Substitutions in a nanobody against a plant AB hydrolase-1 domain protein

A phenylalanine in a loop just beyond a helix stands out on this target, an AB hydrolase-1 domain-containing protein from asterids, possibly represented by only one domain. The binder is a 126-residue nanobody. Nothing here was measured: structures and binding effects alike are computational predictions.

Target: MENIQHKYVEVRGLKLHVAEIETGPAVVFLHGFPEIWYSWRHQMIALSTAGFRAIAPDYRGYGLSEMPPEPEKTTFRDLIDDLLAILDSFGIPKVFSKFTA

Starting nanobody: QVQLVESGGGLVQAGGSLRLSCAVSGRTIDDATIGWFRQAPGKEREFVATIDPFGIFTLYADSVKGRFTISRDTAKNMVFLQMNSLKIEDTALYYCAVNSLGMIIIDGADRLYDYWGQGTQVTVSS

Structure prediction before any mutation:
């Protein structure tokens, strides 16, 4: 756990938390609900041992991320936009959410 | 036991389209990351496309971006690759693969995928 760093990204007035192990090709972990970044702690360490950069954001209103003023009004689009902004700020060069499932 | 079976390959003229399918059995895909890879004769296997566990985020190799589209149908436990504007250099054996942990693997490292299909051949003729 001492290798895991905690960073914050400002997204549309909210301070969103990201857990990261900093070096190597990037791998992103998306937590389920109501989980938080901590669910990934062991996998993040294992990946870093294999030389990968591990990135686990907390969604708005979860874990160490700021709670939005009206959390019940959070949409799936908000979560998508948050993640894209986080990845952009972390220098991950590809942003690919124009297609929805 | 997890099994992946690709289908939909074949012979197609350059500029044409194909739709590949990947049927997954032995687990649900709604919490897994799915990727498509390809291997041309004499070349290393290369990343083509991936879709995240929520079915929202996609990532494409630069060589296919704008021409290929990954999608999925969780009710059928299937993943698809729509291939448009096919080029001769798209000729390859195409594999689908699963990352069971649902990781989004940005550089497409194939060693992080733990289940693989046997592949379906796509041949693009001039």

Numbering is sequential along each chain, following no antibody scheme. Substituted residues are always the binder's, and the residues they touch are the target's.

That phenylalanine, target Phe52, initially meets the binder's CDR3 loop, which also pairs with the target strand from Ala26 to Phe29. CDR2 lies against the target helix from Phe76 to Leu84 and the loop around Phe96. Each candidate is compared with the working design, the best so far.

The first candidate is R111P in CDR3, where Arg111 packs against Phe52. It ranks worse. Proline makes no lasting contact, probably because it lacks arginine's reach toward the ring.

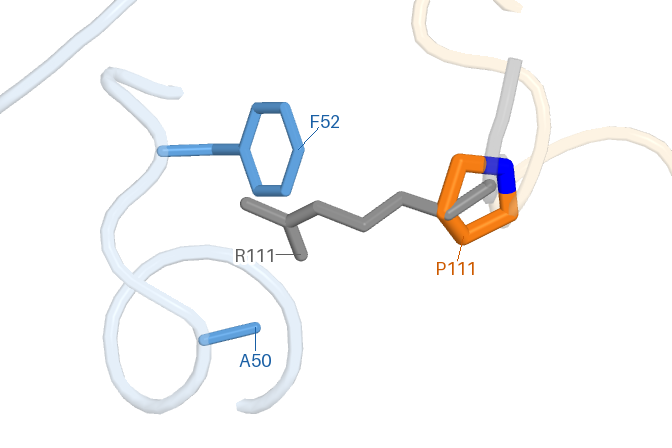
R111P near target Ala50 and Phe52, with old side chains gray, new ones orange and target residues blue. These views use one predicted model apiece and draw its polar contacts as dashes; the text counts only contacts that most of the models share.

I104W changes a CDR3 isoleucine that touches Leu30 and forms a backbone hydrogen bond with Val28. This is predicted to be deleterious. Tryptophan keeps the bond but trades Leu30 for Val28 and Val95. Despite gains elsewhere, its ring may suit this spot less well.

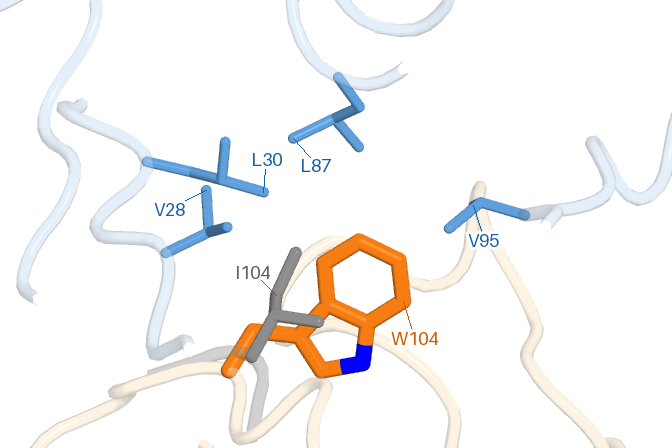
I104W with target Val28, Leu30, Leu87 and Val95.

D52V/F54M/T58V alters CDR2, where Asp52 grazes Leu30, Phe54 packs on it, and Thr58 bonds backbone to backbone with Phe96. The candidate ranks better and becomes the working design. Val52 has no stable partner, Met54 reaches Phe76, and Val58 only brushes the loop, while binder Arg111 gains a hydrogen bond to Ala50's backbone. Removing a charge beside a nonpolar surface may help, but no substitution can be credited alone.

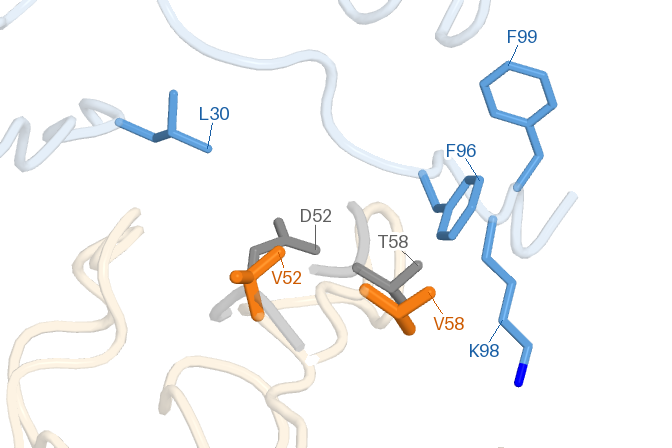
T58V and D52V with target Leu30, Phe96, Lys98 and Phe99.

F57E replaces the CDR2 ring resting on Ile80, Leu83 and Leu84. The predicted effect is strongly deleterious. Glutamate merely skims residues 96 to 98, and binder Ile56 loses Phe76. A carboxylate is probably a poor match for this greasy helix face.

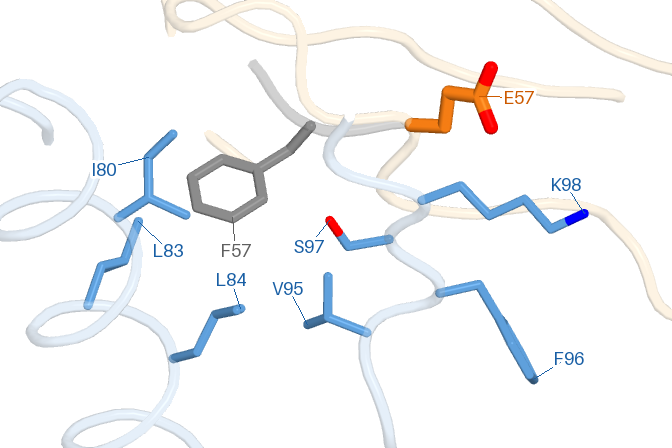
F57E with target Ile80, Leu83, Leu84 and Val95 to Lys98.

In G55R/F57I/V58I, CDR2 Gly55 starts without steady contacts, Phe57 lies on the helix, and Val58 grazes the loop. The combination ranks worse. Arg55 hardly touches the target, Ile58 bonds to Phe96 and packs on Lys98, and Ile57 meets only Leu83 and Val95. Reduced helix coverage may outweigh the loop contacts.

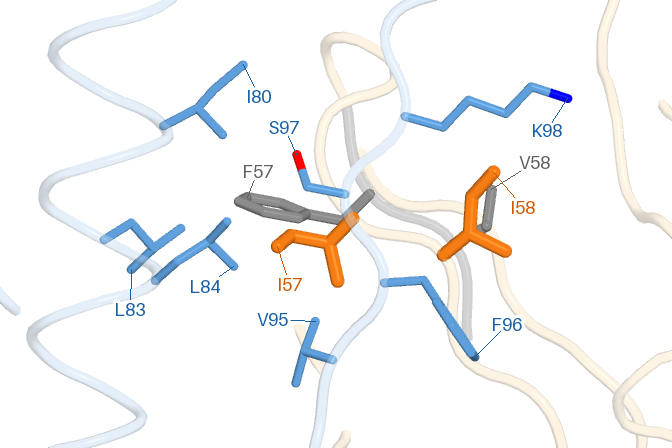
F57I and V58I with target Ile80, Leu83, Leu84 and Val95 to Lys98.

G55F changes that same contact-free glycine alone. It is predicted to be beneficial and is carried forward. Phe55 packs on target Tyr59, Phe76, Leu79, Ile80 and Leu83, and its backbone bonds to Ser97. Binder Ile56 moves from the helix to Lys98, while binder Leu112 loses Leu47. The ring apparently fills a hydrophobic pocket as CDR2 resettles.

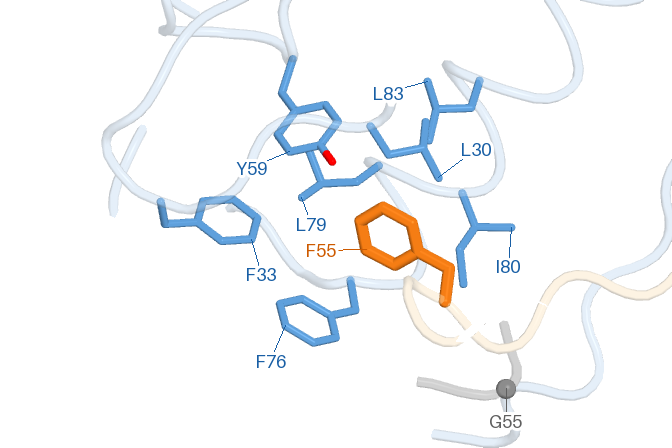
G55F, the old binder overlaid on the new pose, with target Leu30, Phe33, Tyr59, Phe76, Leu79, Ile80 and Leu83.

L112Q changes a CDR3 leucine lying against Phe52. It ranks far worse, and no reliable binding arrangement emerges. A polar amide plausibly cannot replace leucine's fit against the ring.

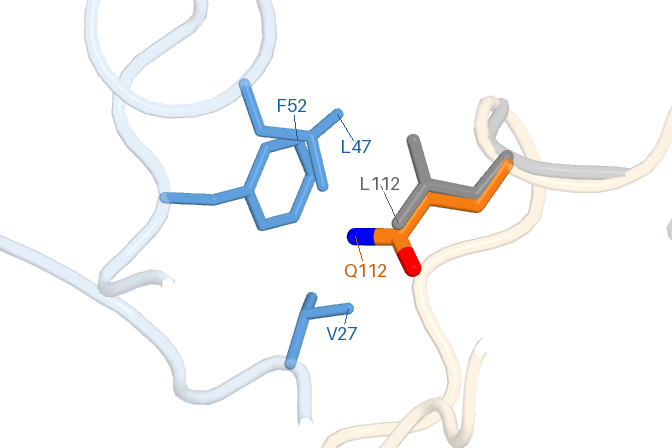
L112Q, overlaid on the earlier pose, with target Val27, Leu47 and Phe52.

F55G/M103F/I104L involves Phe55 in its pocket, CDR3 Met103 on Val27, Phe29 and Leu47, and Ile104 on Val28 and Leu30. The result is predicted to be strongly deleterious. Phe103 adds Trp40 and Gln43, Leu104 swaps Leu30 for Val95, and Gly55 leaves the pocket. Given G55F's effect, the missing ring probably contributes.

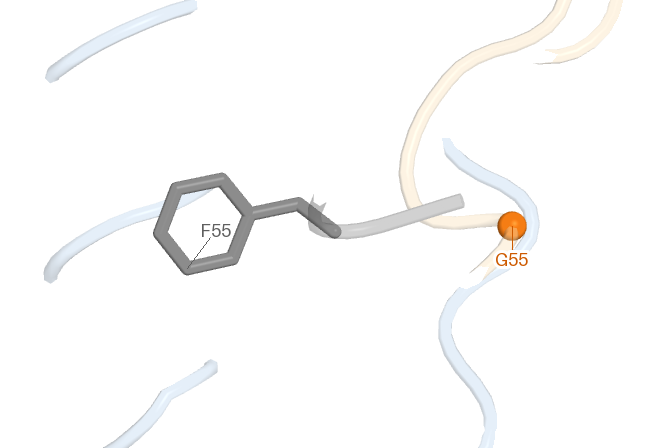
F55G, the old binder overlaid on the new pose, with no target residue near enough to draw.

Next comes L59F, at a CDR2 leucine touching Val95. This candidate ranks far worse, with no trustworthy model of the complex. The larger, stiffer ring may not fit beside the loop.

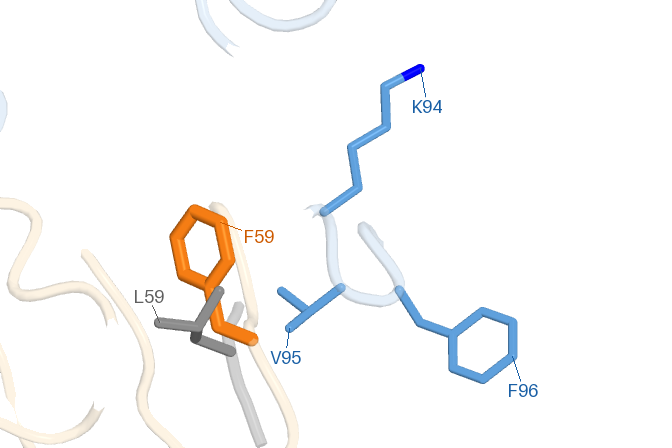
L59F with target Lys94, Val95 and Phe96.

M54F/I104L/I106L changes Met54 on Leu30, Ile104 on Val28 and Leu30, and CDR3 Ile106 on Ala26, Ile92 and Pro93. Together they are predicted to be deleterious. Both strand hydrogen bonds survive, but positions 54 and 104 lose Leu30 and position 106 loses Pro93. Looser packing is a plausible cause, though the effects cannot be separated.

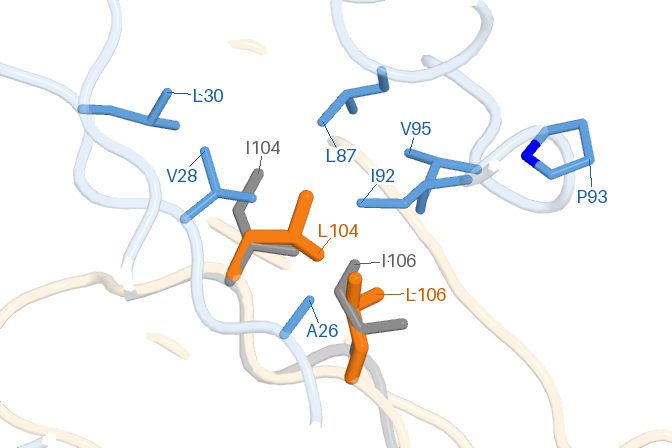
I104L and I106L with target Ala26, Val28, Leu30, Leu87, Ile92, Pro93 and Val95.

L101F enlarges a CDR3 residue that only brushes Trp40 and Gln43. It ranks far worse. Phe101 does pack on Trp40, while binder Phe57 loses Ile80. These modest shifts do not explain so large a drop.

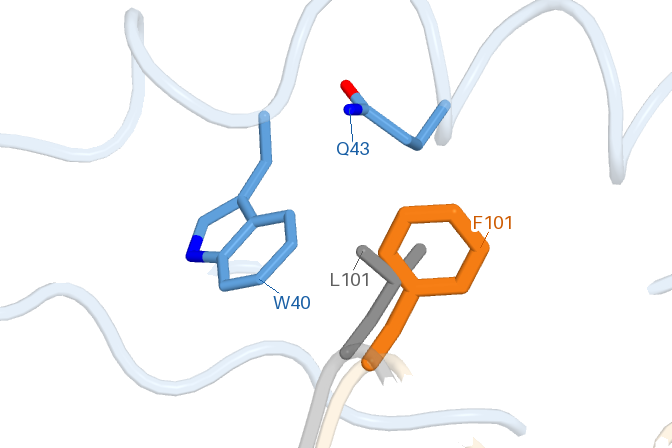
L101F with target Trp40 and Gln43.

L112V returns to the leucine against Phe52. A strongly deleterious effect is predicted, and the binder's placement is uncertain. Since both valine and glutamine fare badly, this position probably needs leucine's length as well as its nonpolar character.

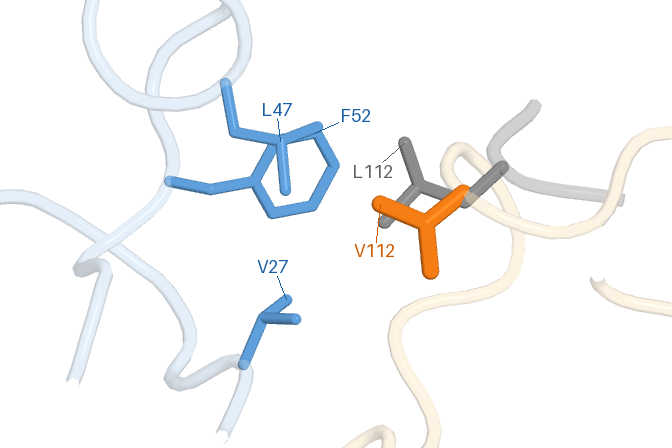
L112V with target Val27, Leu47 and Phe52.

F55M/I56V/V58H changes the pocket ring and two CDR2 residues whose backbones pair with Lys98 and Phe96, respectively. The set ranks far worse and yields no dependable pose. Methionine may fill the pocket less well, but any of the three could be responsible.

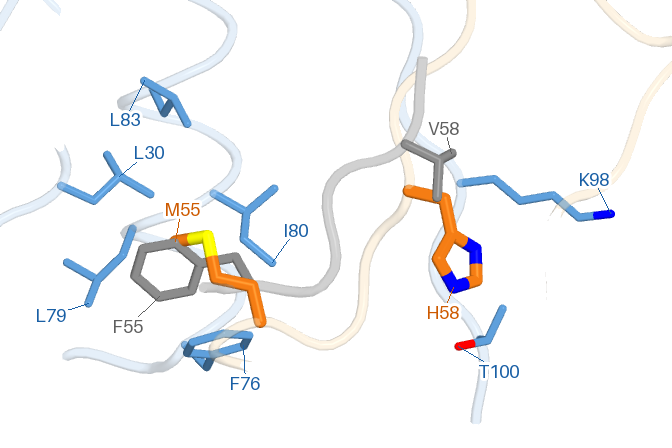
F55M and V58H with target Leu30, Phe76, Leu79, Ile80, Leu83, Lys98 and Thr100.

F57W replaces a ring that now touches Leu30, Ile80, Leu83, Leu84, Val95 and Ser97. It is predicted to be strongly deleterious. Tryptophan gains Leu87 and a hydrogen bond to Ser97 but loses Leu30 and Ile80. Together with the other variants here, this suggests a space suited to phenylalanine's shape.

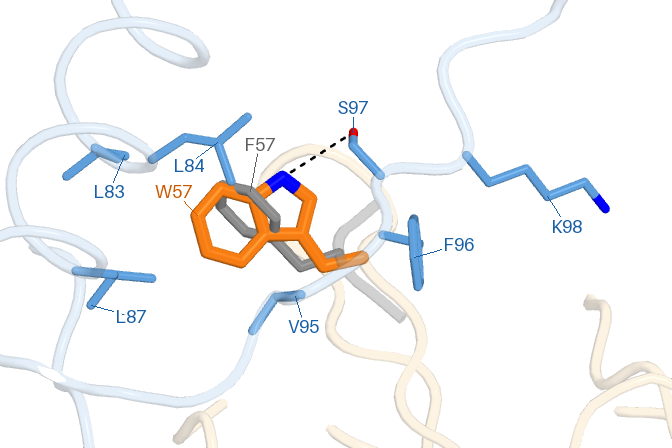
F57W with target Leu83, Leu84, Leu87 and Val95 to Lys98.

L59F/I105R/D107E alters Leu59 on Val95 and two CDR3 residues, Ile105 grazing Ala26 and Asp107 against Pro25. It ranks far worse, without a credible pose. L59F alone behaved similarly, so little can be inferred about the other two.

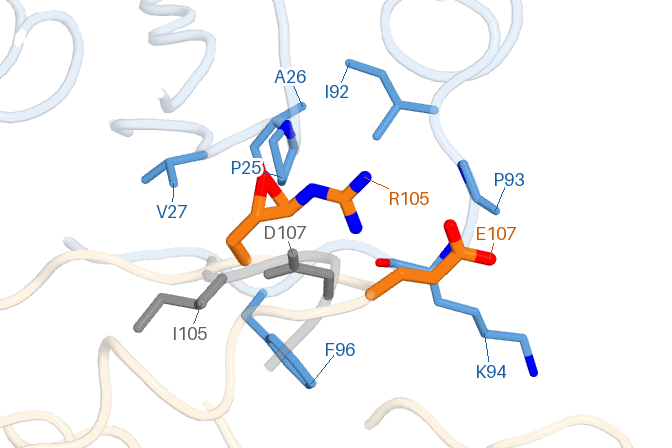
I105R and D107E with target Pro25 to Val27, Ile92 to Lys94, and Phe96.

L59G removes the side chain touching Val95. The prediction is strongly deleterious. Glycine barely reaches the loop, and binder Phe55 and Ile56 lose their hydrogen bonds to Ser97 and Lys98. Leucine may brace CDR2 here, with glycine too small and phenylalanine too bulky.

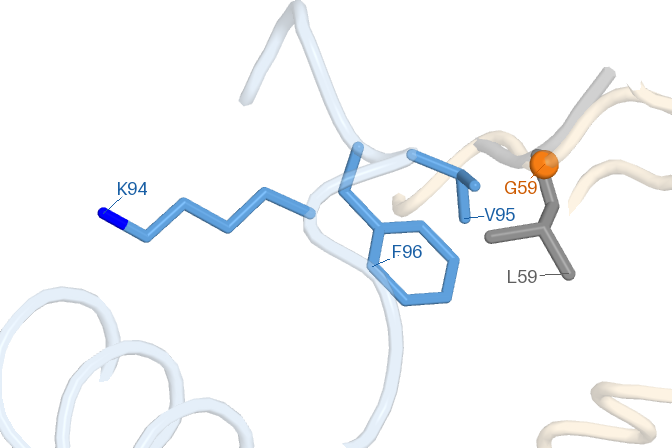
L59G with target Lys94, Val95 and Phe96.

F57S/L59V/I104P changes Phe57 on the helix, Leu59 on Val95, and Ile104, paired with Val28. This ranks far worse, and no convincing complex forms in the model. Serine offers little nonpolar surface and proline lacks a backbone NH for strand pairing, so both loops may suffer.

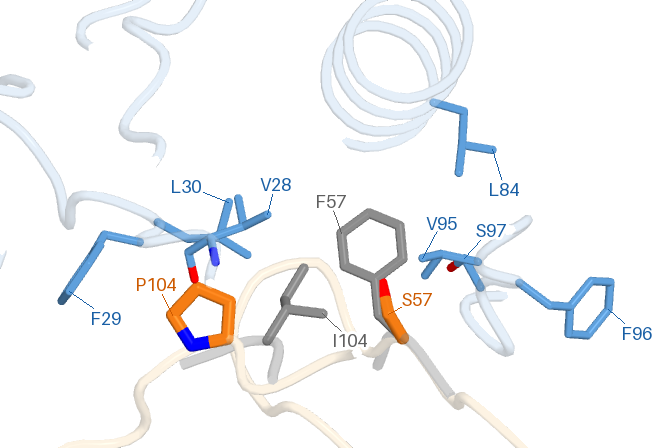
F57S and I104P, overlaid on the earlier pose, with target Val28 to Leu30, Leu84 and Val95 to Ser97.

In V58P/L101I/I104L, the original Val58 pairs with Phe96, Leu101 skims Trp40 and Gln43, and Ile104 lies on Val28 and Leu30. The trio is predicted to be strongly deleterious, leaving the pose unresolved. Proline could disrupt the backbone pairing, though its effect is not isolated.

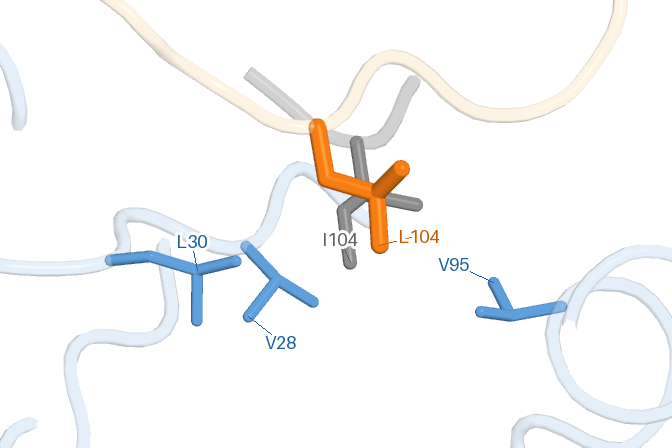
I104L with target Val28, Leu30 and Val95.

I104W/I105M/R111L changes Ile104 on the strand, Ile105 near Ala26, and Arg111, which touches Phe52 and bonds to Ala50. It ranks far worse, with no reliable placement. I104W was already unfavorable in the starting design, and losing arginine's hydrogen bond may add to the cost.

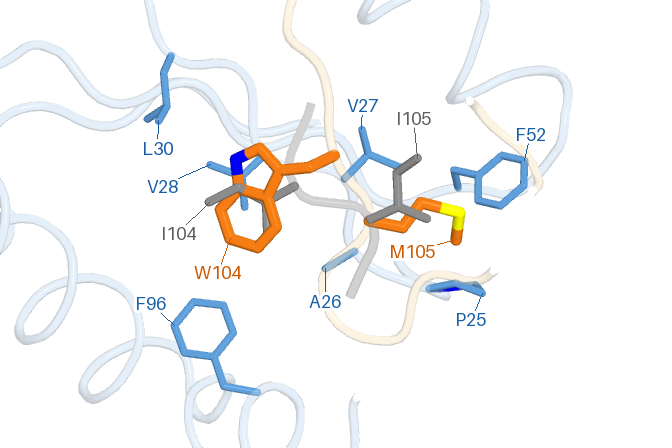
I104W and I105M with target Pro25 to Val28, Leu30, Phe52 and Phe96.

The best design overall carries D52V/F54M/G55F/T58V. It ranks far better than the start, and its interface is predicted with confidence.

Final nanobody: QVQLVESGGGLVQAGGSLRLSCAVSGRTIDDATIGWFRQAPGKEREFVATIVPMFIFVLYADSVKGRFTISRDTAKNMVFLQMNSLKIEDTALYYCAVNSLGMIIIDGADRLYDYWGQGTQVTVSS

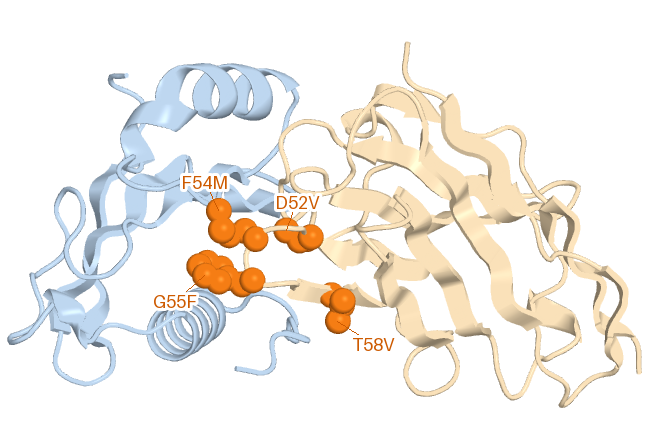
The final complex, target pale blue and binder pale orange, with side chains that differ from the start as orange spheres.

The predictions favor hydrophobic side chains of the right shape, supported by backbone pairing. In CDR2, they favor Phe55 in the pocket around target Phe76 and Leu79, Phe57 between target Leu30 and the helix, and medium-sized Leu59 on target Val95. The backbones of binder residues 56 and 58 pair with target Lys98 and Phe96.

In CDR3, the favored design keeps Met103 on target Val27, Phe29 and Leu47, with branched Ile104 and Ile106 along the target strand. Target Phe52 is best served by Leu112 and the long side chain of Arg111.

The predictions argue against charge at binder position 57, shorter or polar residues at 112, glycine at 59, and larger rings at 57, 59, 101 and 104. Proline is disfavored at 111 and, on evidence from combinations only, at 58 and 104. Added bulk is clearly favored only at 55, where a pocket appears able to receive it.